Designing a minibinder against a RelE/ParE family toxin

The target was a RelE/ParE family toxin from a type II toxin-antitoxin system of Erysipelothrix aquatica. Its site was a mostly helical surface, with a hydrophobic patch bordered by charged residues. All structures and binding effects here were predicted from computer models, not measured.

Target sequence: MEIKYINEEEFYKEISKLNKKLFAKVIRTLETVEGDGLEYVDTKHVDGEIYEIRIRHANDAYRVLFKYDEKARDVIVVSHGFAKKTQRTPEKEKQKARRRFE

Starting binder, 73 residues: MSSRAATLARIARKMEIYEEVLAVLRELRDEGDPGALSDMEELERSLERLERRFRRLARYEARLIERRLRRSQ

Backbone model:
Amino acid sequence: MEIKYINEEEFYKEISKLNKKLFAKVIRTLETVEGDGLEYVDTKHVDGEIYEIRIRHANDAYRVLFKYDEKARDVIVVSHGFAKKTQRTPEKEKQKARRRFE
Amino acid sequence: MSSRAATLARIARKMEIYEEVLAVLRELRDEGDPGALSDMEELERSLERLERRFRRLARYEARLIERRLRRSQ
Repeated sequence: MEIKYINEEEFYKEISKLNKKLFAKVIRTLETVEGDGLEYVDTKHVDGEIYEIRIRHANDAYRVLFKYDEKARDVIVVSHGFAKKTQRTPEKEKQKARRRFE
Repeated sequence: MSSRAATLARIARKMEIYEEVLAVLRELRDEGDPGALSDMEELERSLERLERRFRRLARYEARLIERRLRRSQ
């Protein structure tokens, strides 16, 4: 599966700020998506066209918001990620993804 | 920067990130993390694929430059 990013450099910069173990899990999870697709990755529909990849290490939780490409089912477009402190995805993060996908 | 040069730079950056992650996975393996060894093996295979892709694109770019130089003689 191909992963496109709204802003790939920004994404890598932000995840590099995570503790190193969570950072490694985020990168490994995205590598799995590229190699094997979403079948073996924890995903959830969030709202409208927005989906999230759910990543955990120890007590830390990270979410990556994406959409499917309009023309190719084997392509996803990543908006951004965020550290999750609650069970529900904050409305602010959903709005950010909507703006970036416009 | 050319589209191919941008692609090569992107692949190189990804390989650098994977090397950093491998270093972290080695630490996790040494701490006894049960999934670390498998994760390392998978990421090493992916790094090899990126390296092959990088070399292939770099060779193609070099061949295009060589052809332009020959035609200009």

The binder's first helix laid Ile17, Tyr18, Val21 and Val24 across the target's patch of Tyr12, Phe23, Ala24 and Ile27, while its second helix faced the target's Lys25, Arg28 and Glu31. Each trial mutated the current lead, initially this design, and was compared with it.

Trial 1 changed binder Lys14 to Arg, Tyr18 to Ile, Val21 to Ala and Leu28 to Lys. Lys14 had paired with target Glu34, Tyr18 and Val21 had covered the patch, and Leu28 had touched target Lys21. Computed binding fell sharply, and no reliable pose emerged. Shrinking two patch contacts together may have removed too much packing.

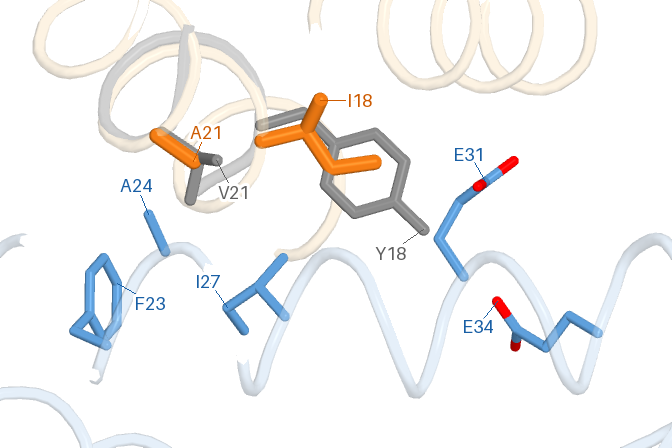
Tyr18 to Ile and Val21 to Ala, overlaid on the earlier pose near target Phe23, Ile27 and Glu31, with old side chains gray, new ones orange and target residues blue. Only one of the repeated predictions is pictured each time, with dashes for its possible hydrogen bonds; the text follows the consensus of the predictions, so the two can differ.

Trial 2 changed Arg13 to Tyr, Val21 to Asn, Asp39 to Val and Arg49 to Gln. Arg13 had grazed target Glu8 and Tyr12, Val21 had sat on the patch, Asp39 had paired with target Lys25 and Arg28, and Arg49 with target Glu31. The set was predicted to impair binding severely. The binder shifted, with Asn21 hydrogen-bonding to target Ser16 and Lys20, perhaps because its amide suited the patch poorly and the salt bridges were gone.

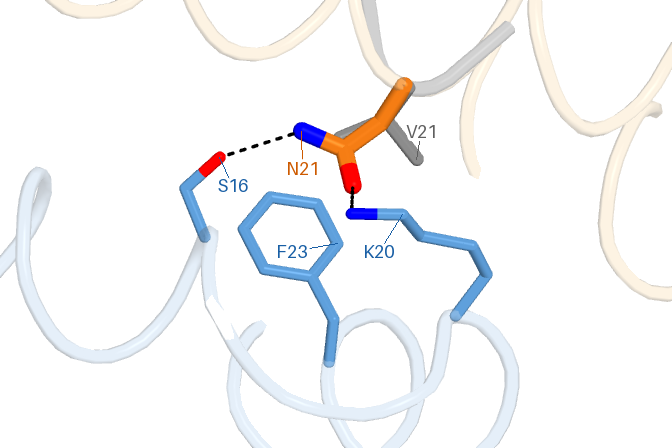
Val21 to Asn near target Ser16, Lys20 and Phe23, with the old binder overlaid on the new pose.

In trial 3, Val24 to Asp and Glu42 to Gln replaced residues resting on target Lys20 and Ala24, and on target Arg28, respectively. The pair was expected to hurt badly, and the binder found no dependable placement. Burying a carboxylate beside target Ala24 was plausibly costly.

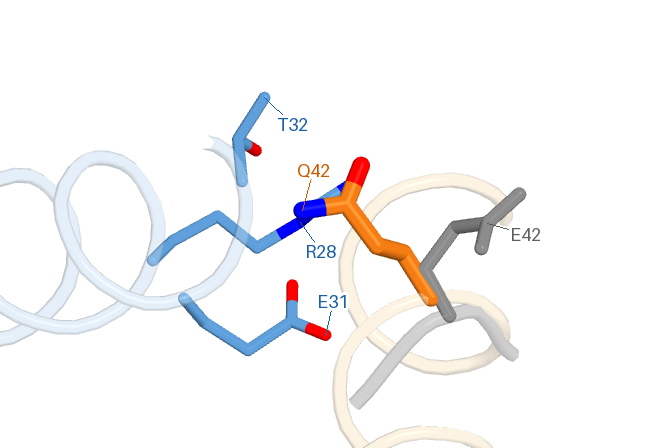
Glu42 to Gln, overlaid on the earlier pose near target Arg28 and Glu31.

Trial 4 changed Asp33 to Glu, in a loop grazing target His57, and Glu42 to Arg, beside target Arg28. Computed binding went up, making this the current lead. Glu33 reached target Arg28, while Arg42 lay against target Glu31 and formed a salt bridge with target Asp36. Better charge matching probably helped, though neither mutation was tested alone.

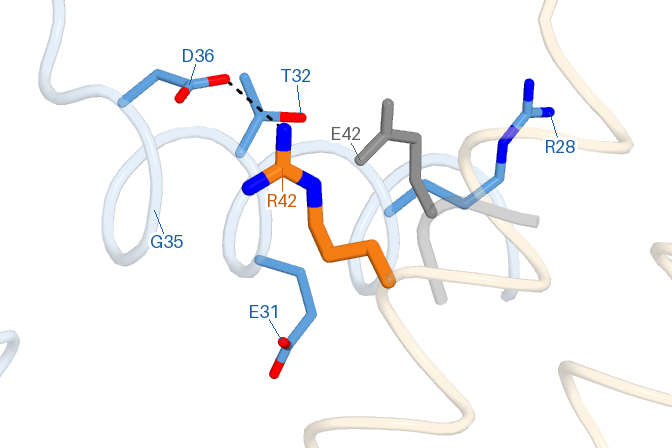
Glu42 to Arg near target Arg28, Glu31 and Asp36.

Trial 5 changed Ile17 to Leu and Leu25 to Ala. Ile17 had contacted target Tyr12, Phe23 and Ile27, and Leu25 had leaned on target Arg28. The result was predicted to be very damaging, with no trustworthy pose. Altered branching or lost bulk could have loosened the packing.

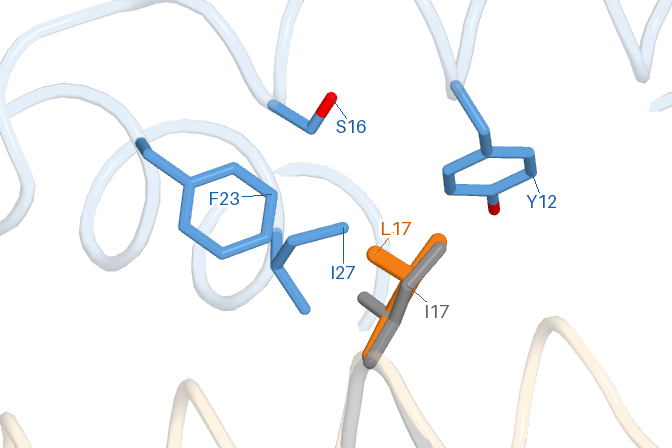
Ile17 to Leu near target Tyr12, Phe23 and Ile27.

Trial 6 combined Ile17 to Val, on the patch, with Leu28 to Tyr, against target Lys21. Computed binding dropped steeply. Both residues kept their partners, but binder Glu31 lost its salt bridge to target Lys21, and other packing slipped. The bulky ring may have crowded that lysine.

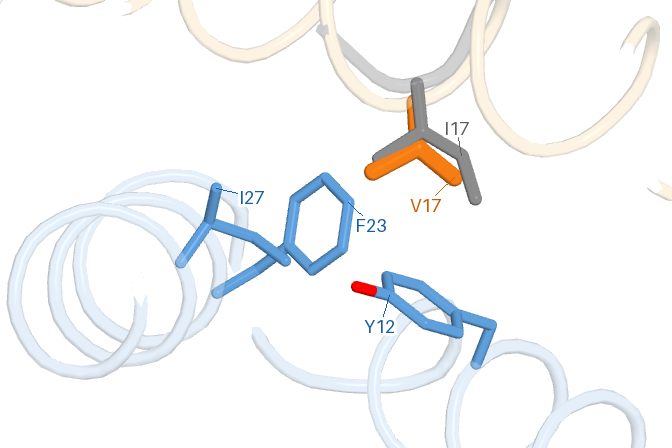
Ile17 to Val near target Tyr12, Phe23 and Ile27.

Trial 7 changed binder Lys14 to Glu, Glu27 to Asp, Glu31 to Arg and Asp39 to Glu. These had formed salt bridges with target Glu8, Lys20, Lys21 and Arg28, respectively. The combination was expected to hurt greatly, and its pose was unresolved. The two charge reversals probably turned attraction into repulsion.

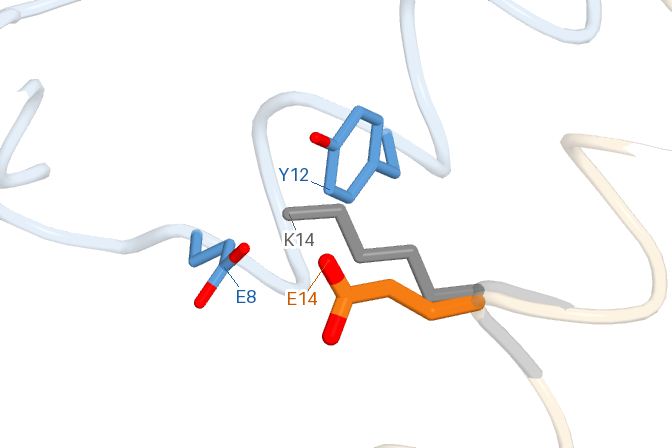
Lys14 to Glu, overlaid on the earlier pose near target Glu8 and Tyr12.

Trial 8 made Leu25 to Ala, at the contact with target Arg28, and binder Glu31 to Met, at the salt bridge with target Lys21. Computed binding went far down, again without a reliable pose. Ala25 was shared with trial 5, casting suspicion on it, although losing the charge could also have mattered.

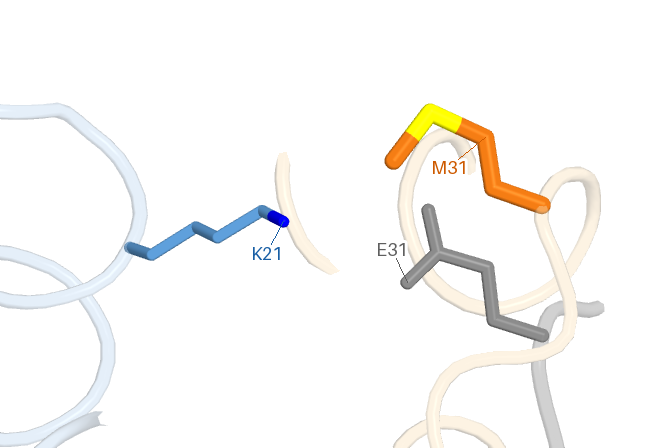
Binder Glu31 to Met near target Lys21.

Trial 9 changed Arg10 to Gln, where there was then no stable contact, and Asp39 to Lys, which had paired with target Arg28. This was predicted to impair binding. The binder adopted another pose, with Lys39 pairing with target Glu31 and Glu34, suggesting that the positive charge favored an acidic neighborhood.

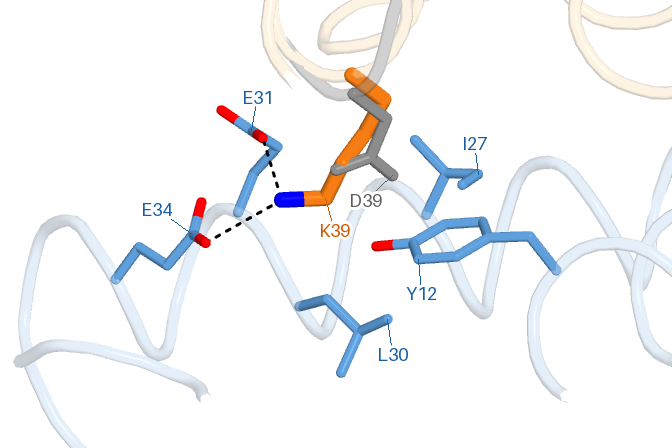
Asp39 to Lys near target Glu31 and Glu34, with the old binder overlaid on the new pose.

Trial 10 changed Glu20 to Arg, beside target Phe23, and Val24 to Ile, over target Lys20, Lys21 and Ala24. The pair was predicted to improve binding and became the current lead. Arg20 kept the Phe23 contact and hydrogen-bonded to target Ser16, while Ile24 also reached Phe23. Fuller coverage of that ring was a likely reason.

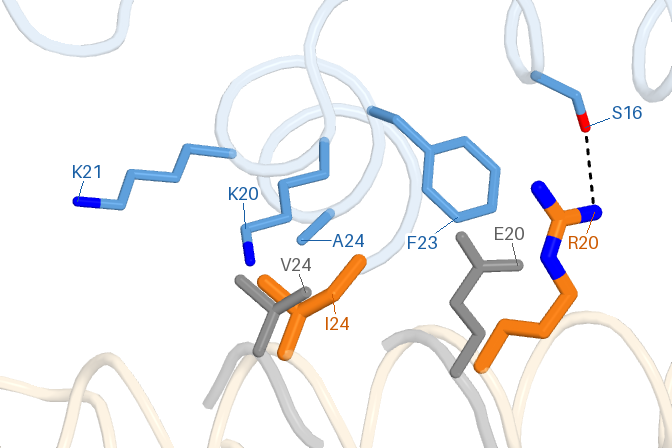
Val24 to Ile and Glu20 to Arg near target Ser16, Phe23 and Ala24.

Trial 11 changed Val21 to Ala on the patch and Leu28 to Met against target Lys21, plus Glu44 to Gln and Arg67 to Pro, neither in steady contact. Computed binding rose, and all four entered the current lead. Ala21 touched target Ala24 and Ile27, Met28 stayed on Lys21, and binder Tyr18 moved its hydrogen bond from target Glu31 to Glu34. Alanine, also present in trial 1, may have fitted now that Ile24 covered Phe23.

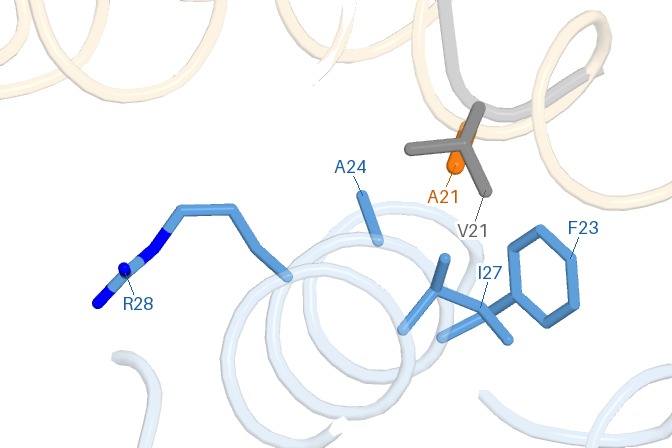
Val21 to Ala near target Phe23, Ala24 and Ile27.

Trial 12 changed Ile17 to Trp and Ile24 to Leu on the patch, binder Glu31 to Gln at target Lys21, and Glu33 to Trp, by then at target His57. The set was predicted to be highly damaging. Trp17 lost target Ile27, Leu24 lost target Ala24 and Lys21, and Gln31 offered only a hydrogen bond. The new shapes probably fitted less closely.

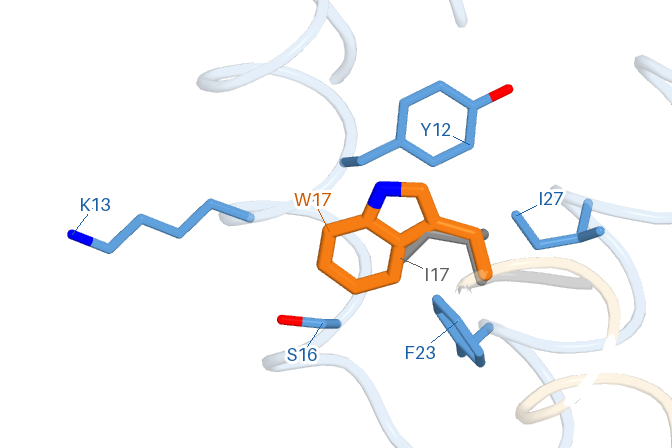
Ile17 to Trp near target Tyr12, Phe23 and Ile27.

Trial 13 changed Leu25 to Ile, now over target Ala24, and Leu43 to Val, over target Ile27 and Glu31. Both were predicted to be tolerated together, and the current lead stayed. Each barely reached the target, suggesting that close contact here was dispensable.

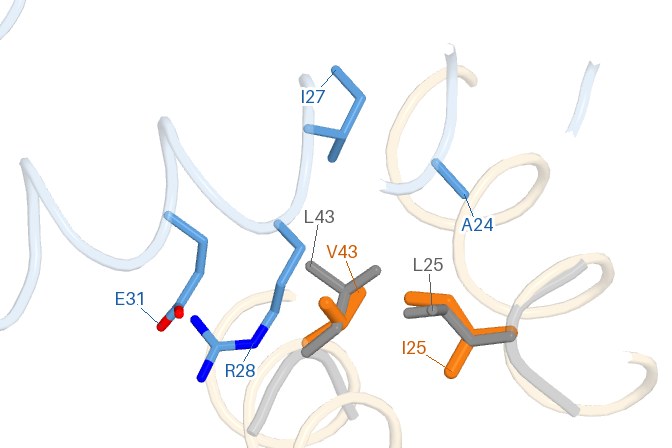
Leu43 to Val and Leu25 to Ile near target Ala24, Ile27 and Arg28.

Trial 14 changed Arg10 to Asn, Arg13 to Val, Glu27 to Trp and Ser46 to Arg. The first three had paired with target Glu8, Glu9 and Lys20, and Ser46 had hydrogen-bonded to target Glu31. Computed binding went down. Arg46 gained a salt bridge to target Glu31, apparently too little to offset those lost along the first helix.

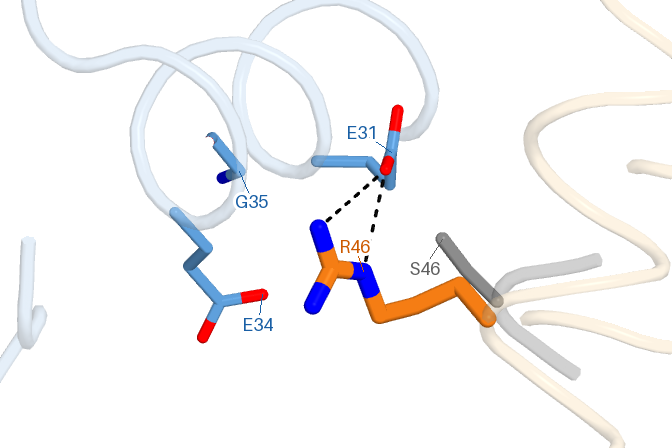
Ser46 to Arg near target Glu31 and Glu34.

Trial 15 paired Ile17 to Ala, on the patch, with Ser38 to Phe, which had lacked a stable partner. Computed binding hardly moved, so neither was kept. Ala17 only brushed target Phe23 and Ile27, and Phe38 grazed target Arg28. The contacts did not explain why losing so much packing cost so little.

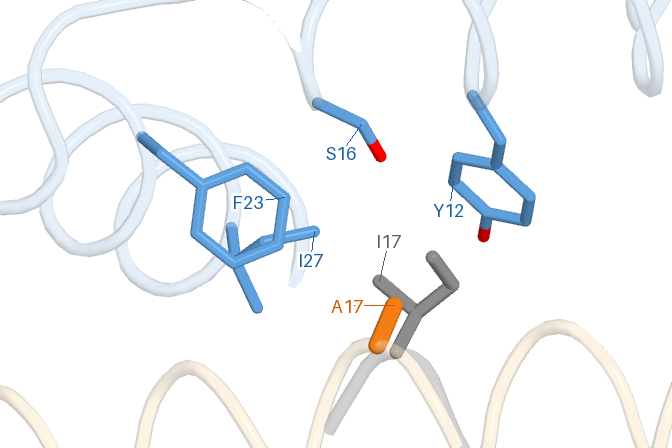
Ile17 to Ala near target Tyr12, Phe23 and Ile27.

Trial 16 changed Asp39 to Asn, previously paired with target Lys25 and Arg28, and Ser46 to Ala, previously hydrogen-bonded to target Glu31. The pair was predicted to be tolerated but was not adopted. Asn39 hydrogen-bonded to target Arg28 and Ala46 still touched target Glu31, so a similarly sized polar residue seemed sufficient at binder position 39.

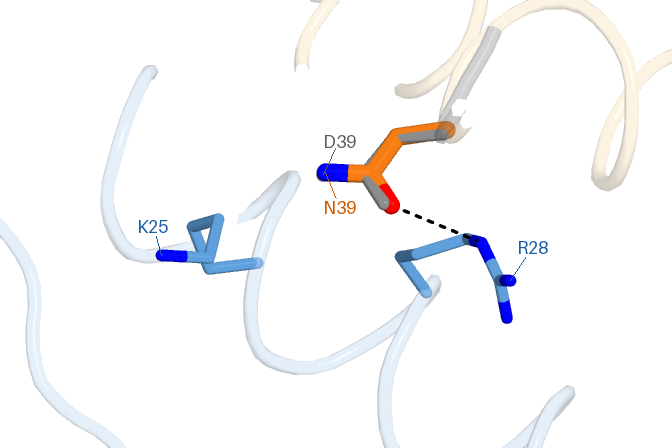
Asp39 to Asn near target Lys25 and Arg28.

Trial 17 changed Tyr18 to Phe, Glu33 to Tyr, Asp39 to Tyr and Arg42 to His. Tyr18 and Glu33 had hydrogen-bonded to target Glu34 and His57, Asp39 had paired with target Lys25 and Arg28, and Arg42 with target Glu31 and Asp36. The set was expected to hurt substantially. Phe18 kept its packing, but those polar links vanished, as did binder Arg49's salt bridge. Their combined loss was the likely cause.

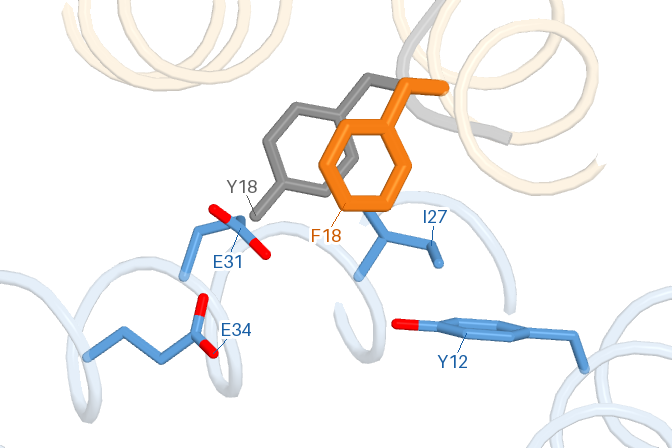
Tyr18 to Phe near target Ile27, Glu31 and Glu34.

Trial 18 changed Arg13 to Leu, at target Glu9 and Tyr12, and Ser46 to Ala, at target Glu31. Computed binding was essentially unchanged, and the current lead stayed. Both residues still touched their partners, suggesting that the lost salt bridge and hydrogen bond contributed little.

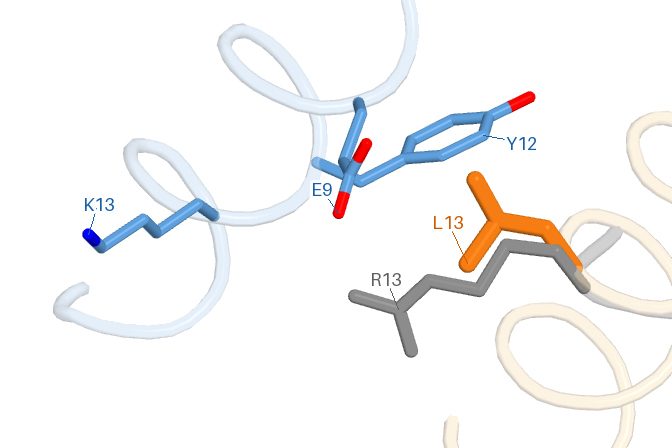
Arg13 to Leu near target Glu9 and Tyr12.

The best design overall came from trial 11 and carried the mutations of trials 4, 10 and 11. Its predicted binding was far better than the starting design's, with a confidently modelled interface.

Final sequence: MSSRAATLARIARKMEIYERALAILREMRDEGEPGALSDMERLQRSLERLERRFRRLARYEARLIEPRLRRSQ

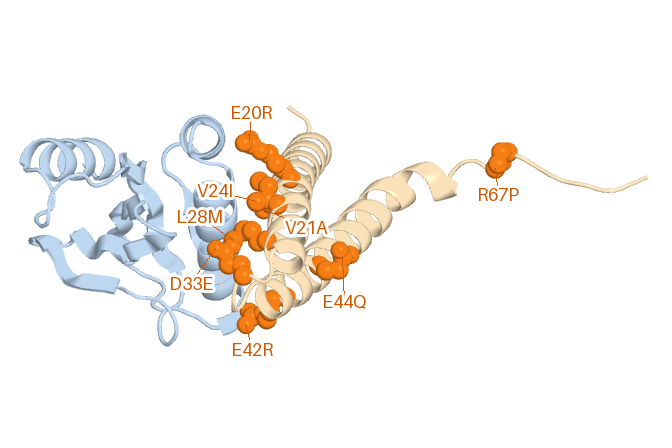
The final complex, with the target pale blue, the binder pale orange and mutated side chains as orange spheres.

The predictions favored a binder that covered the target's patch with Ile17, Tyr18, a small Ala21 and Ile24, with Arg20 beside target Phe23 and Leu or Met at position 28 against target Lys21. Around this core they favored matched charges: binder Glu27 and Glu31 facing target Lys20 and Lys21, Asp or Asn at position 39 facing target Arg28, and Lys14, Arg42 and Arg49 facing target Glu34, Asp36 and Glu31. Binder positions 13, 43 and 46 appeared forgiving, and position 17 accepted alanine in one setting.

The predictions argued against polar residues at binder positions 21 and 24, alanine at 25, bulky rings at 17, 28, 33 and 39, and like charges placed face to face. Because every trial combined mutations, these preferences remain inferences about individual positions.